# Substitutions in a nanobody directed at a Deinococcus CopG family regulator

A glutamate on one helix of the target, a CopG family transcriptional regulator from Deinococcus, was touched by three CDR2 residues of the starting nanobody. The surrounding site mixed acidic and hydrophobic helical residues with short stretches of loop. All structures and binding effects described here were computed, and none was measured.

Target sequence: MTQVKFGRHLHEKPPFEINDLTFSGLPLSLAEERRLATSGEGETEADLMNAVLDALAEVLNARAQGRHVDAGWLTENLAPADVEGILDYLRTGTAS

Starting nanobody: EVQLVESGGGLVQAGGSLRLSCVASGITVHINPLAWYRQPPGNERDWVATIKLFTTEYADSVKGRFTVSRDNAKNTLYLQMNSLEPEDTATYYCWDRINNIWGQGTLVTVSS

A model of the two together, with the target as the first chain:
């Protein structure tokens, strides 16, 4: 093959689960990264996490193979390390 | 627009300590993976540390001596540098990988 192709779908990872819900492994888009980047601006520590979880819910719902989630559900079903782990999983090409 | 502004550099004797600051605007330091790099005189930029939401990683040369932290209320990233050595002399930069934005840098000089 001599053609060069681009697109996030070429880097899609296996689907993953949060409890009984399945999400595609489509990497974060630049738009999604920017949405995450501005989440929680100017908030206290507790409000920062809720803002992060709102943004994460949007990202997850774009990948949902079943029901959608919200920040409340994520609060009850994710440990703090899971938030970072999901973001790391969806980031293309990041080693560190 | 995203901006990063470093400060706190200066002259310090070997064995001393210094704390650098990186004030961010246009992003939050809470969730964005940010990094410290340094450029020794006449050399390439070297990775120093990365801070993510819950984890930090350090270059082997600074482990145990440098600590990255942040103050979310001030939207500021810090680099605490202890037990400084002359090899730590460099211009220190903070970096936002997602937006590919660098600060202007702050010079740290460690004298023997």
């Amino acid at each position: 093959m001599t053609q060069v192709k681009f697109g996030r779908h070429l880097h899609e990872k296996p689907p993953f689960e949060i409890n009984d819900l399945t999400f595609s492994g489509l990497p974060l888009s630049l738009a999604e990264e920017r949405r995450l980047a501005t989440s929680g601006e100017g908030e206290t520590e507790a409000d920062l996490m809720n803002a992060v979880l709102d943004a994460l819910a949007e990202v997850l719902n774009a990948r949902a193979q079943g029901r959608h989630v919200d920040a409340g559900w994520l609060t009850e079903n994710l440990a703090p390390a899971d938030v970072e782990g999901i973001l790391d999983y969806l980031r293309t090409g990041t080693a560190s | 627009e995203v901006q990063l502004v470093e400060s706190g550099g200066g002259l310090v004797q070997a064995g001393g300590s210094l704390r650098l600051s990186c004030v961010a605007s246009g992003i939050t330091v809470h969730i964005n993976p940010l990094a410290w790099y340094r450029q020794p005189p006449g050399n390439e930029r070297d990775w120093v540390a990365t801070i993510k939401l819950f984890t930090t990683e350090y270059a082997d040369s600074v482990k145990g001596r440098f600590t990255v932290s942040r103050d979310n209320a001030k939207n500021t990233l810090y680099l605490q540098m202890n037990s400084l050595e002359p090899e730590d002399t460099a211009t220190y930069y903070c970096w936002d990988r997602i937006n590919n934005i660098w600060g202007q840098g702050t010079l740290v000089t460690v004298s023997s």

Residues were numbered sequentially along each chain, without an antibody numbering scheme. All substitutions were in the nanobody, and each mutant was made from and compared with the working design, the best obtained up to that point.

## 1. N32Q + F54Q

N32 in CDR1 lay against target A37 and hydrogen-bonded to its backbone. F54 in CDR2 packed against target M49, P80 and E84, with a backbone hydrogen bond to E84. The double substitution was predicted to be advantageous and became the working design.

Q32 still touched A37 but lost the hydrogen bond. Q54 kept the E84 bond and added bonds to the backbone of P80 and A81, which may suit an amide better than a phenyl ring. Binder I31 exchanged target L36 and L87 for A37, and binder L53 gained a backbone bond to E84. Neither substitution could be credited individually.

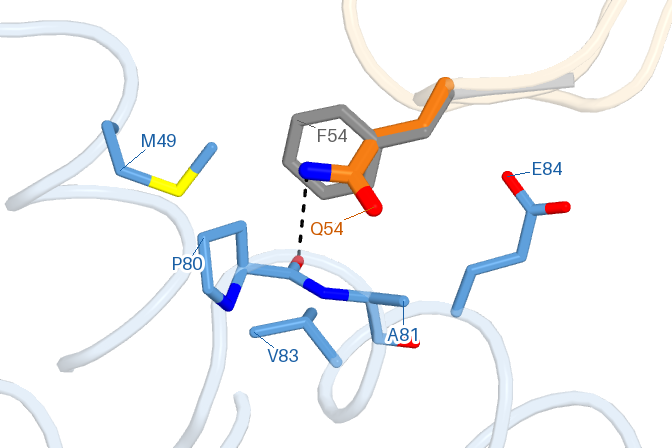
F54Q near target M49, P80, A81, V83 and E84, with the old side chain in gray, the new one in orange and target residues in blue. These views use one predicted model apiece and draw its polar contacts as dashes; the text follows the consensus of the predictions, so the two can differ.

## 2. K52N

K52 in CDR2 rested against target E84 and formed a salt bridge with D88. Asparagine was computed to be strongly unfavorable, and the mutant could not be placed reliably on the target. Short and neutral, it probably could not replace a lysine's reach and charge beside two carboxylates.

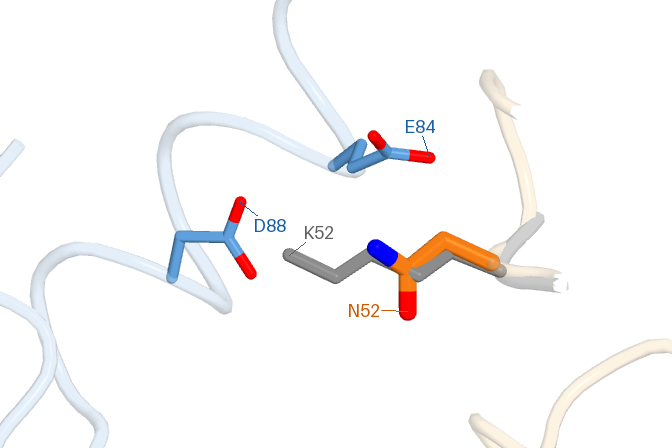
K52N overlaid on the earlier pose, with target E84 and D88.

## 3. L53G

L53 in CDR2 contacted target M49 and V83, while its backbone hydrogen-bonded to E84. The glycine mutant was a much poorer predicted binder, with no dependable binding geometry. Removing the side chain presumably left the hydrophobic patch uncovered and may have loosened the loop.

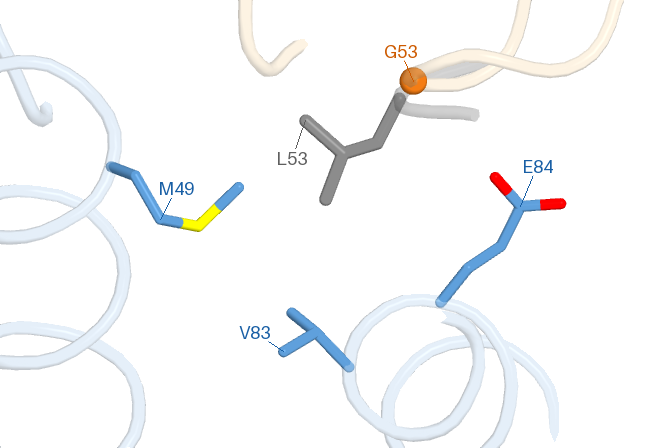
L53G overlaid on the earlier pose, with target M49, V83 and E84.

## 4. G26L + L53I

G26 in CDR1 only grazed target T38, whereas L53 sat against M49 and V83. Together the substitutions were predicted to be severely damaging, and the complex became uncertain. Isoleucine branches closer to the backbone than leucine and may have fitted poorly, but losing the flexibility of G26 could also have been responsible.

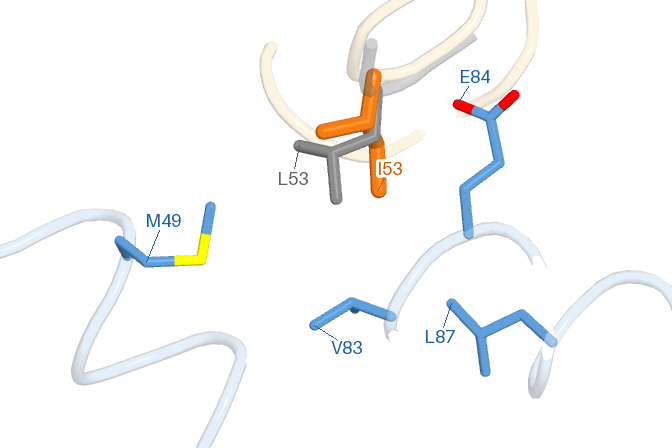
L53I overlaid on the earlier pose, with target M49, V83, E84 and L87.

## 5. L53K

Lysine replaced the leucine that touched target M49 and V83, next to E84. The modelled interface deteriorated sharply, leaving no trustworthy arrangement of the two chains. Despite the nearby acid, a charged group was probably ill suited to this nonpolar patch. The mutants at this position were consistent with a need for leucine's hydrophobicity and perhaps its shape.

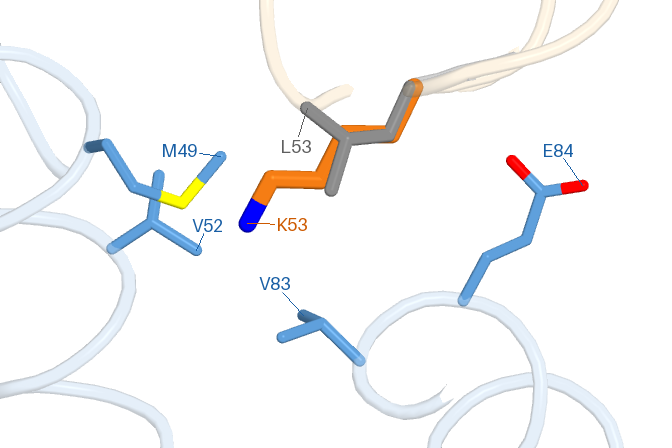
L53K overlaid on the earlier pose, with target M49, V52, V83 and E84.

## 6. T28G + T55V

T28 in CDR1 made a backbone-to-backbone hydrogen bond with target A37, bonded additionally to the backbone of A37 and S39, and touched T38 and E41. T55 in CDR2 lay against target E84 and bonded to it through both backbone and side chain. The pair was computed to be highly unfavorable, and no convincing complex emerged.

Glycine offers no side chain for packing, and valine lacks the hydroxyl that bonded to E84. Either loss could have explained the result.

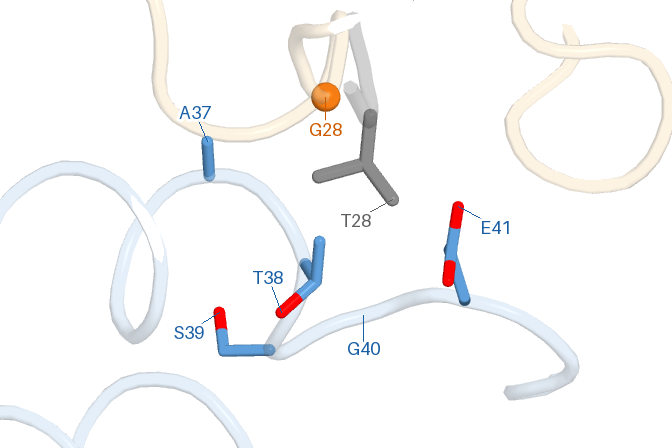
T28G with target A37, T38, S39, G40 and E41.

## 7. I98V

I98 in CDR3 packed against target E33 and R91. Shortening it to valine gave a poorer predicted binder. V98 retained E33 but no longer reached R91, suggesting that isoleucine's extra carbon helped it span both residues. Charged side chains such as these also offer aliphatic stems for nonpolar contact.

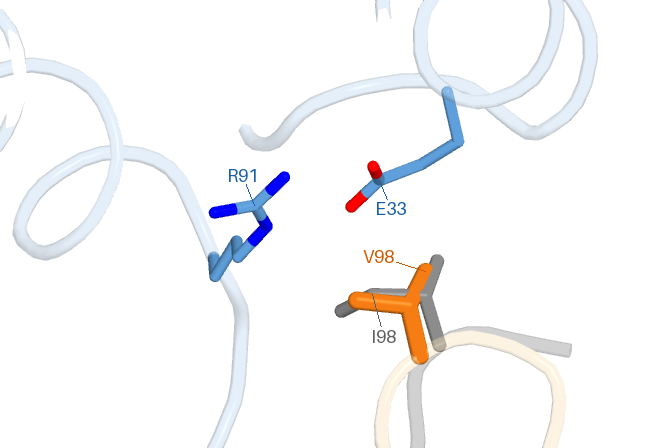
I98V with target E33 and R91.

## 8. I31N

I31 in CDR1 contacted target A37 and V52. Asparagine was predicted to be very damaging, and the nanobody's position could no longer be assigned with confidence. An amide of similar size would probably have found few hydrogen-bonding partners among these nonpolar side chains.

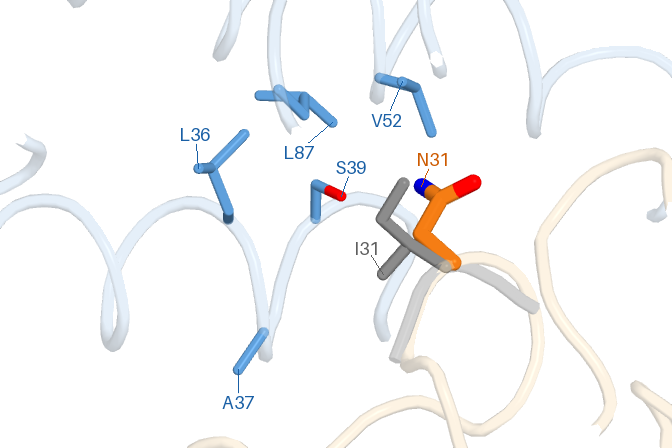
I31N overlaid on the earlier pose, with target L36, A37, S39, V52 and L87.

## 9. G26S + K52V

G26 had marginal contact with target T38, and K52 engaged E84 and D88. With both replaced, the modelled interface deteriorated greatly and its geometry was unresolved. Valine could not form the salt bridge, a plausible cause given the result for K52N alone. The contribution of G26S remained unknown.

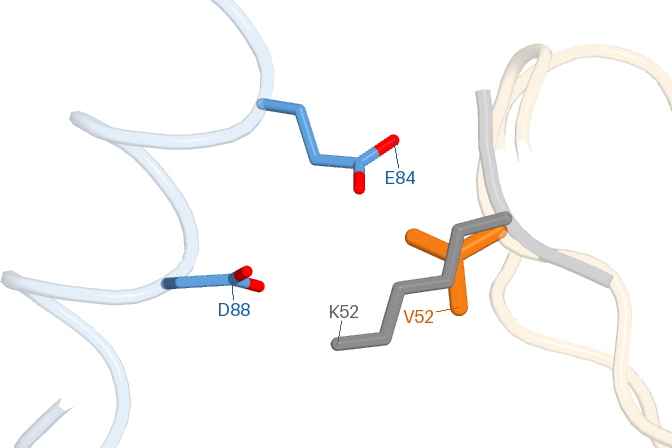
K52V overlaid on the earlier pose, with target E84 and D88.

## 10. T28M

T28 hydrogen-bonded to the backbone of target A37 and S39 and lay against T38 and E41. Methionine was computed to be strongly favorable, and this mutant became the working design.

M28 gave up the hydroxyl's bonds but preserved the backbone-to-backbone bond with A37 and the packing on T38 and E41. Elsewhere in the binder, H30 gained a bond to the S39 backbone, I31 regained L36 and framework N72 packed against E45, while L53 lost its E84 bond. The hydroxyl thus appeared dispensable, and a longer, flexible side chain may have let CDR1 settle more closely.

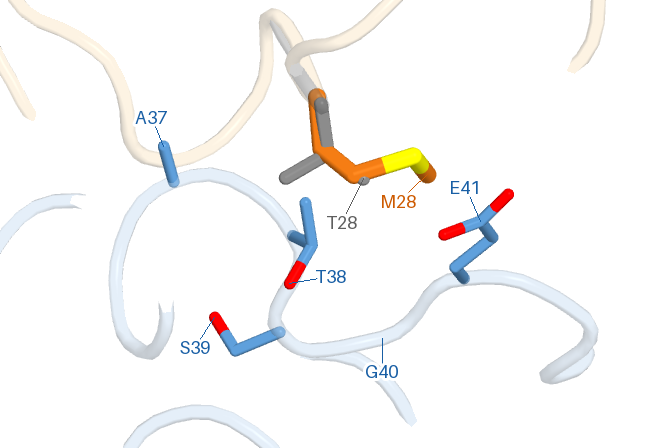
T28M with target A37, T38, S39, G40 and E41.

## 11. H30Y

H30 in CDR1 touched target L48 and hydrogen-bonded to the backbone of S39. With tyrosine the modelled interface improved, and the substitution was carried forward.

Y30 lost the S39 bond but packed against E45, L48, M49 and V52 and hydrogen-bonded to E45. Binder N72 relinquished E45, while Q54 gained packing on E84 and a bond to its backbone. The phenol probably suited this helix because its ring covered hydrophobic residues while its hydroxyl reached the carboxylate.

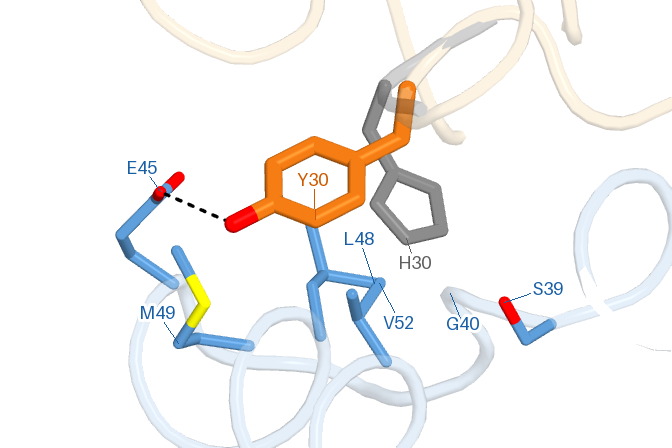
H30Y with target S39, G40, E45, L48, M49 and V52.

## 12. Y30W

Y30 lay along target E45, L48, M49 and V52, hydrogen-bonded to E45. Tryptophan made a far poorer predicted binder, for which no reliable complex was obtained. The broader indole may have been too bulky, and it lacked the terminal hydroxyl. Aromatic character alone therefore seemed insufficient.

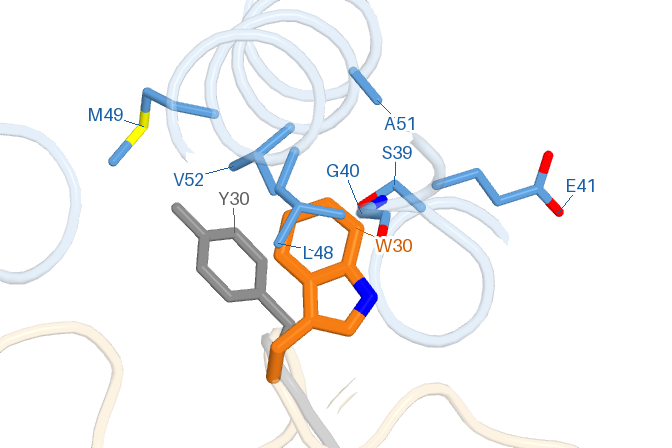
Y30W overlaid on the earlier pose, with target S39, G40, E41, L48, M49, A51 and V52.

## 13. K52R

Arginine replaced the lysine that touched target E84 and paired with D88. This was predicted to be severely damaging, leaving the binding mode in doubt. Since positive charge was conserved, the failures of asparagine, valine and arginine suggested that lysine's length and compact tip mattered as well.

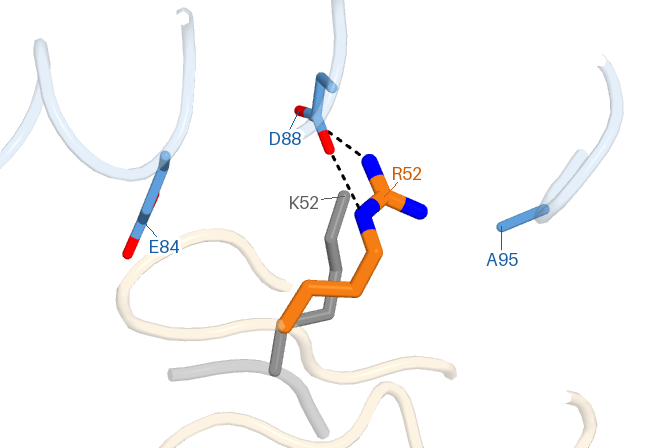
K52R with target E84, D88 and A95.

## 14. I27L + I98T

I27 in CDR1 packed against target A37, and I98 spanned E33 and R91. The combination was computed to be strongly unfavorable. L27 only brushed A37, and T98 kept E33 but lost R91, although binder L53 recovered its backbone bond to E84. The loss of R91 echoed I98V, and looser packing at A37 may have compounded it, but the two effects were not separated.

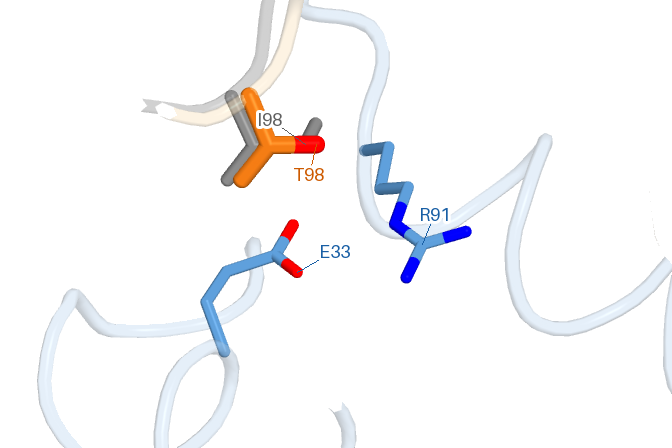
I98T with target E33 and R91.

## 15. Q32W + R97Q

Q32 lay against target A37, while R97 in CDR3 made only glancing contact with T94 and S96. The modelled interface deteriorated in this mutant.

W32 reached E33, L36 and A37, and Q97 grazed A95. Binder I31, however, lost both L36 and A37, and Q54 traded its bond to the P80 backbone for packing on that residue. The indole may have displaced a useful neighbor, although an effect of R97Q could not be excluded.

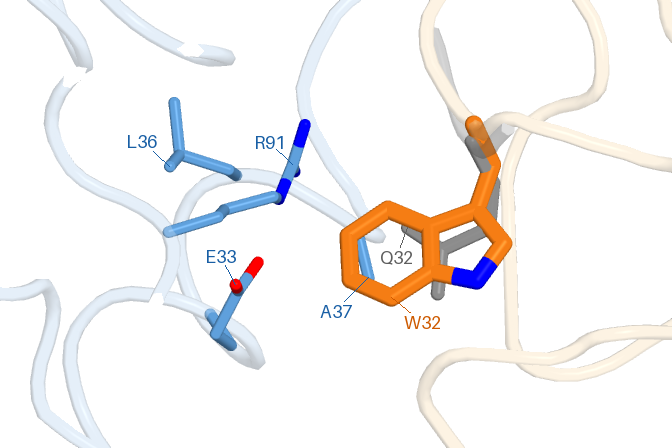
Q32W with target E33, L36, A37 and R91.

## 16. R97S

R97, in faint contact with target T94 and S96, was replaced on its own by serine. The substitution was predicted to be tolerated, with essentially no change, and the working design was retained. S97 merely skimmed A95. This peripheral position seemed to contribute little, which made Q32W the likelier cause of the preceding decline.

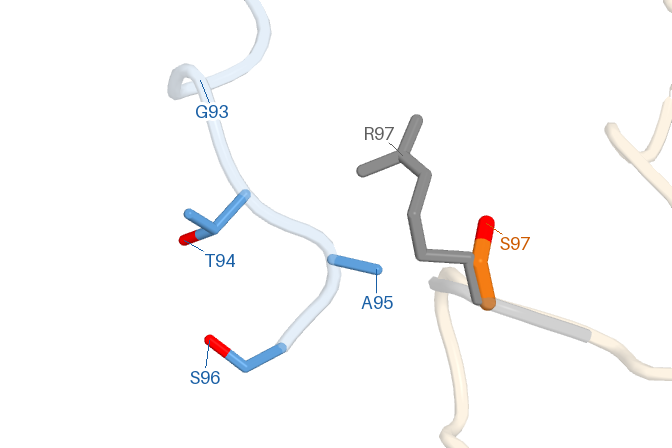
R97S with target G93, T94, A95 and S96.

## Final design and preferences of the target

The best design carried T28M + H30Y + N32Q + F54Q. It was a far better predicted binder than the starting nanobody, and its interface was modelled with confidence.

Final nanobody: EVQLVESGGGLVQAGGSLRLSCVASGIMVYIQPLAWYRQPPGNERDWVATIKLQTTEYADSVKGRFTVSRDNAKNTLYLQMNSLEPEDTATYYCWDRINNIWGQGTLVTVSS

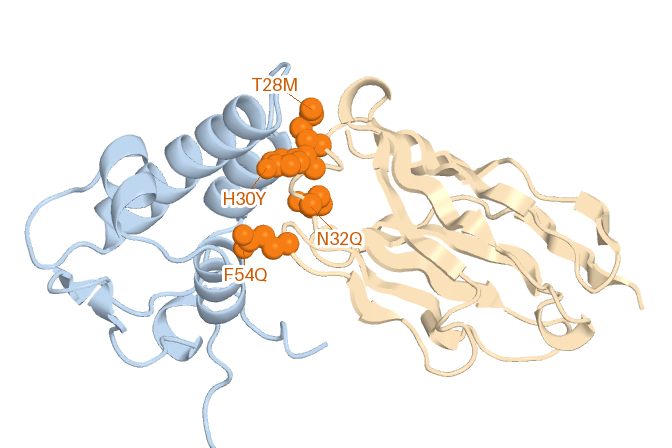
The final complex, with the target in pale blue, the binder in pale orange and side chains that differ from the start as orange spheres.

In CDR1, the predictions favored methionine at 28 along target T38, S39 and E41, with its backbone bonded to A37. They favored tyrosine at 30 to cover L48, M49 and V52 while bonding to E45, and isoleucine at 31 against L36, A37 and V52.

In CDR2, they favored lysine at 52 for the salt bridge with target D88 and leucine at 53 against M49 and V83. Q54 and T55 supplied hydrogen bonds around E84, although neither was tested alone, nor were binder G26, I27 and Q32. In CDR3, isoleucine at 98 was preferred for reaching both E33 and R91, whereas position 97 accepted serine.

The predictions argued against polar residues at 31 and 53, deleting the side chain at 53, shortening it at 98, and placing tryptophan at 30 or probably 32. Even the conservative K52R was disfavored, suggesting that this target required a close match of shape as well as charge and hydrophobicity.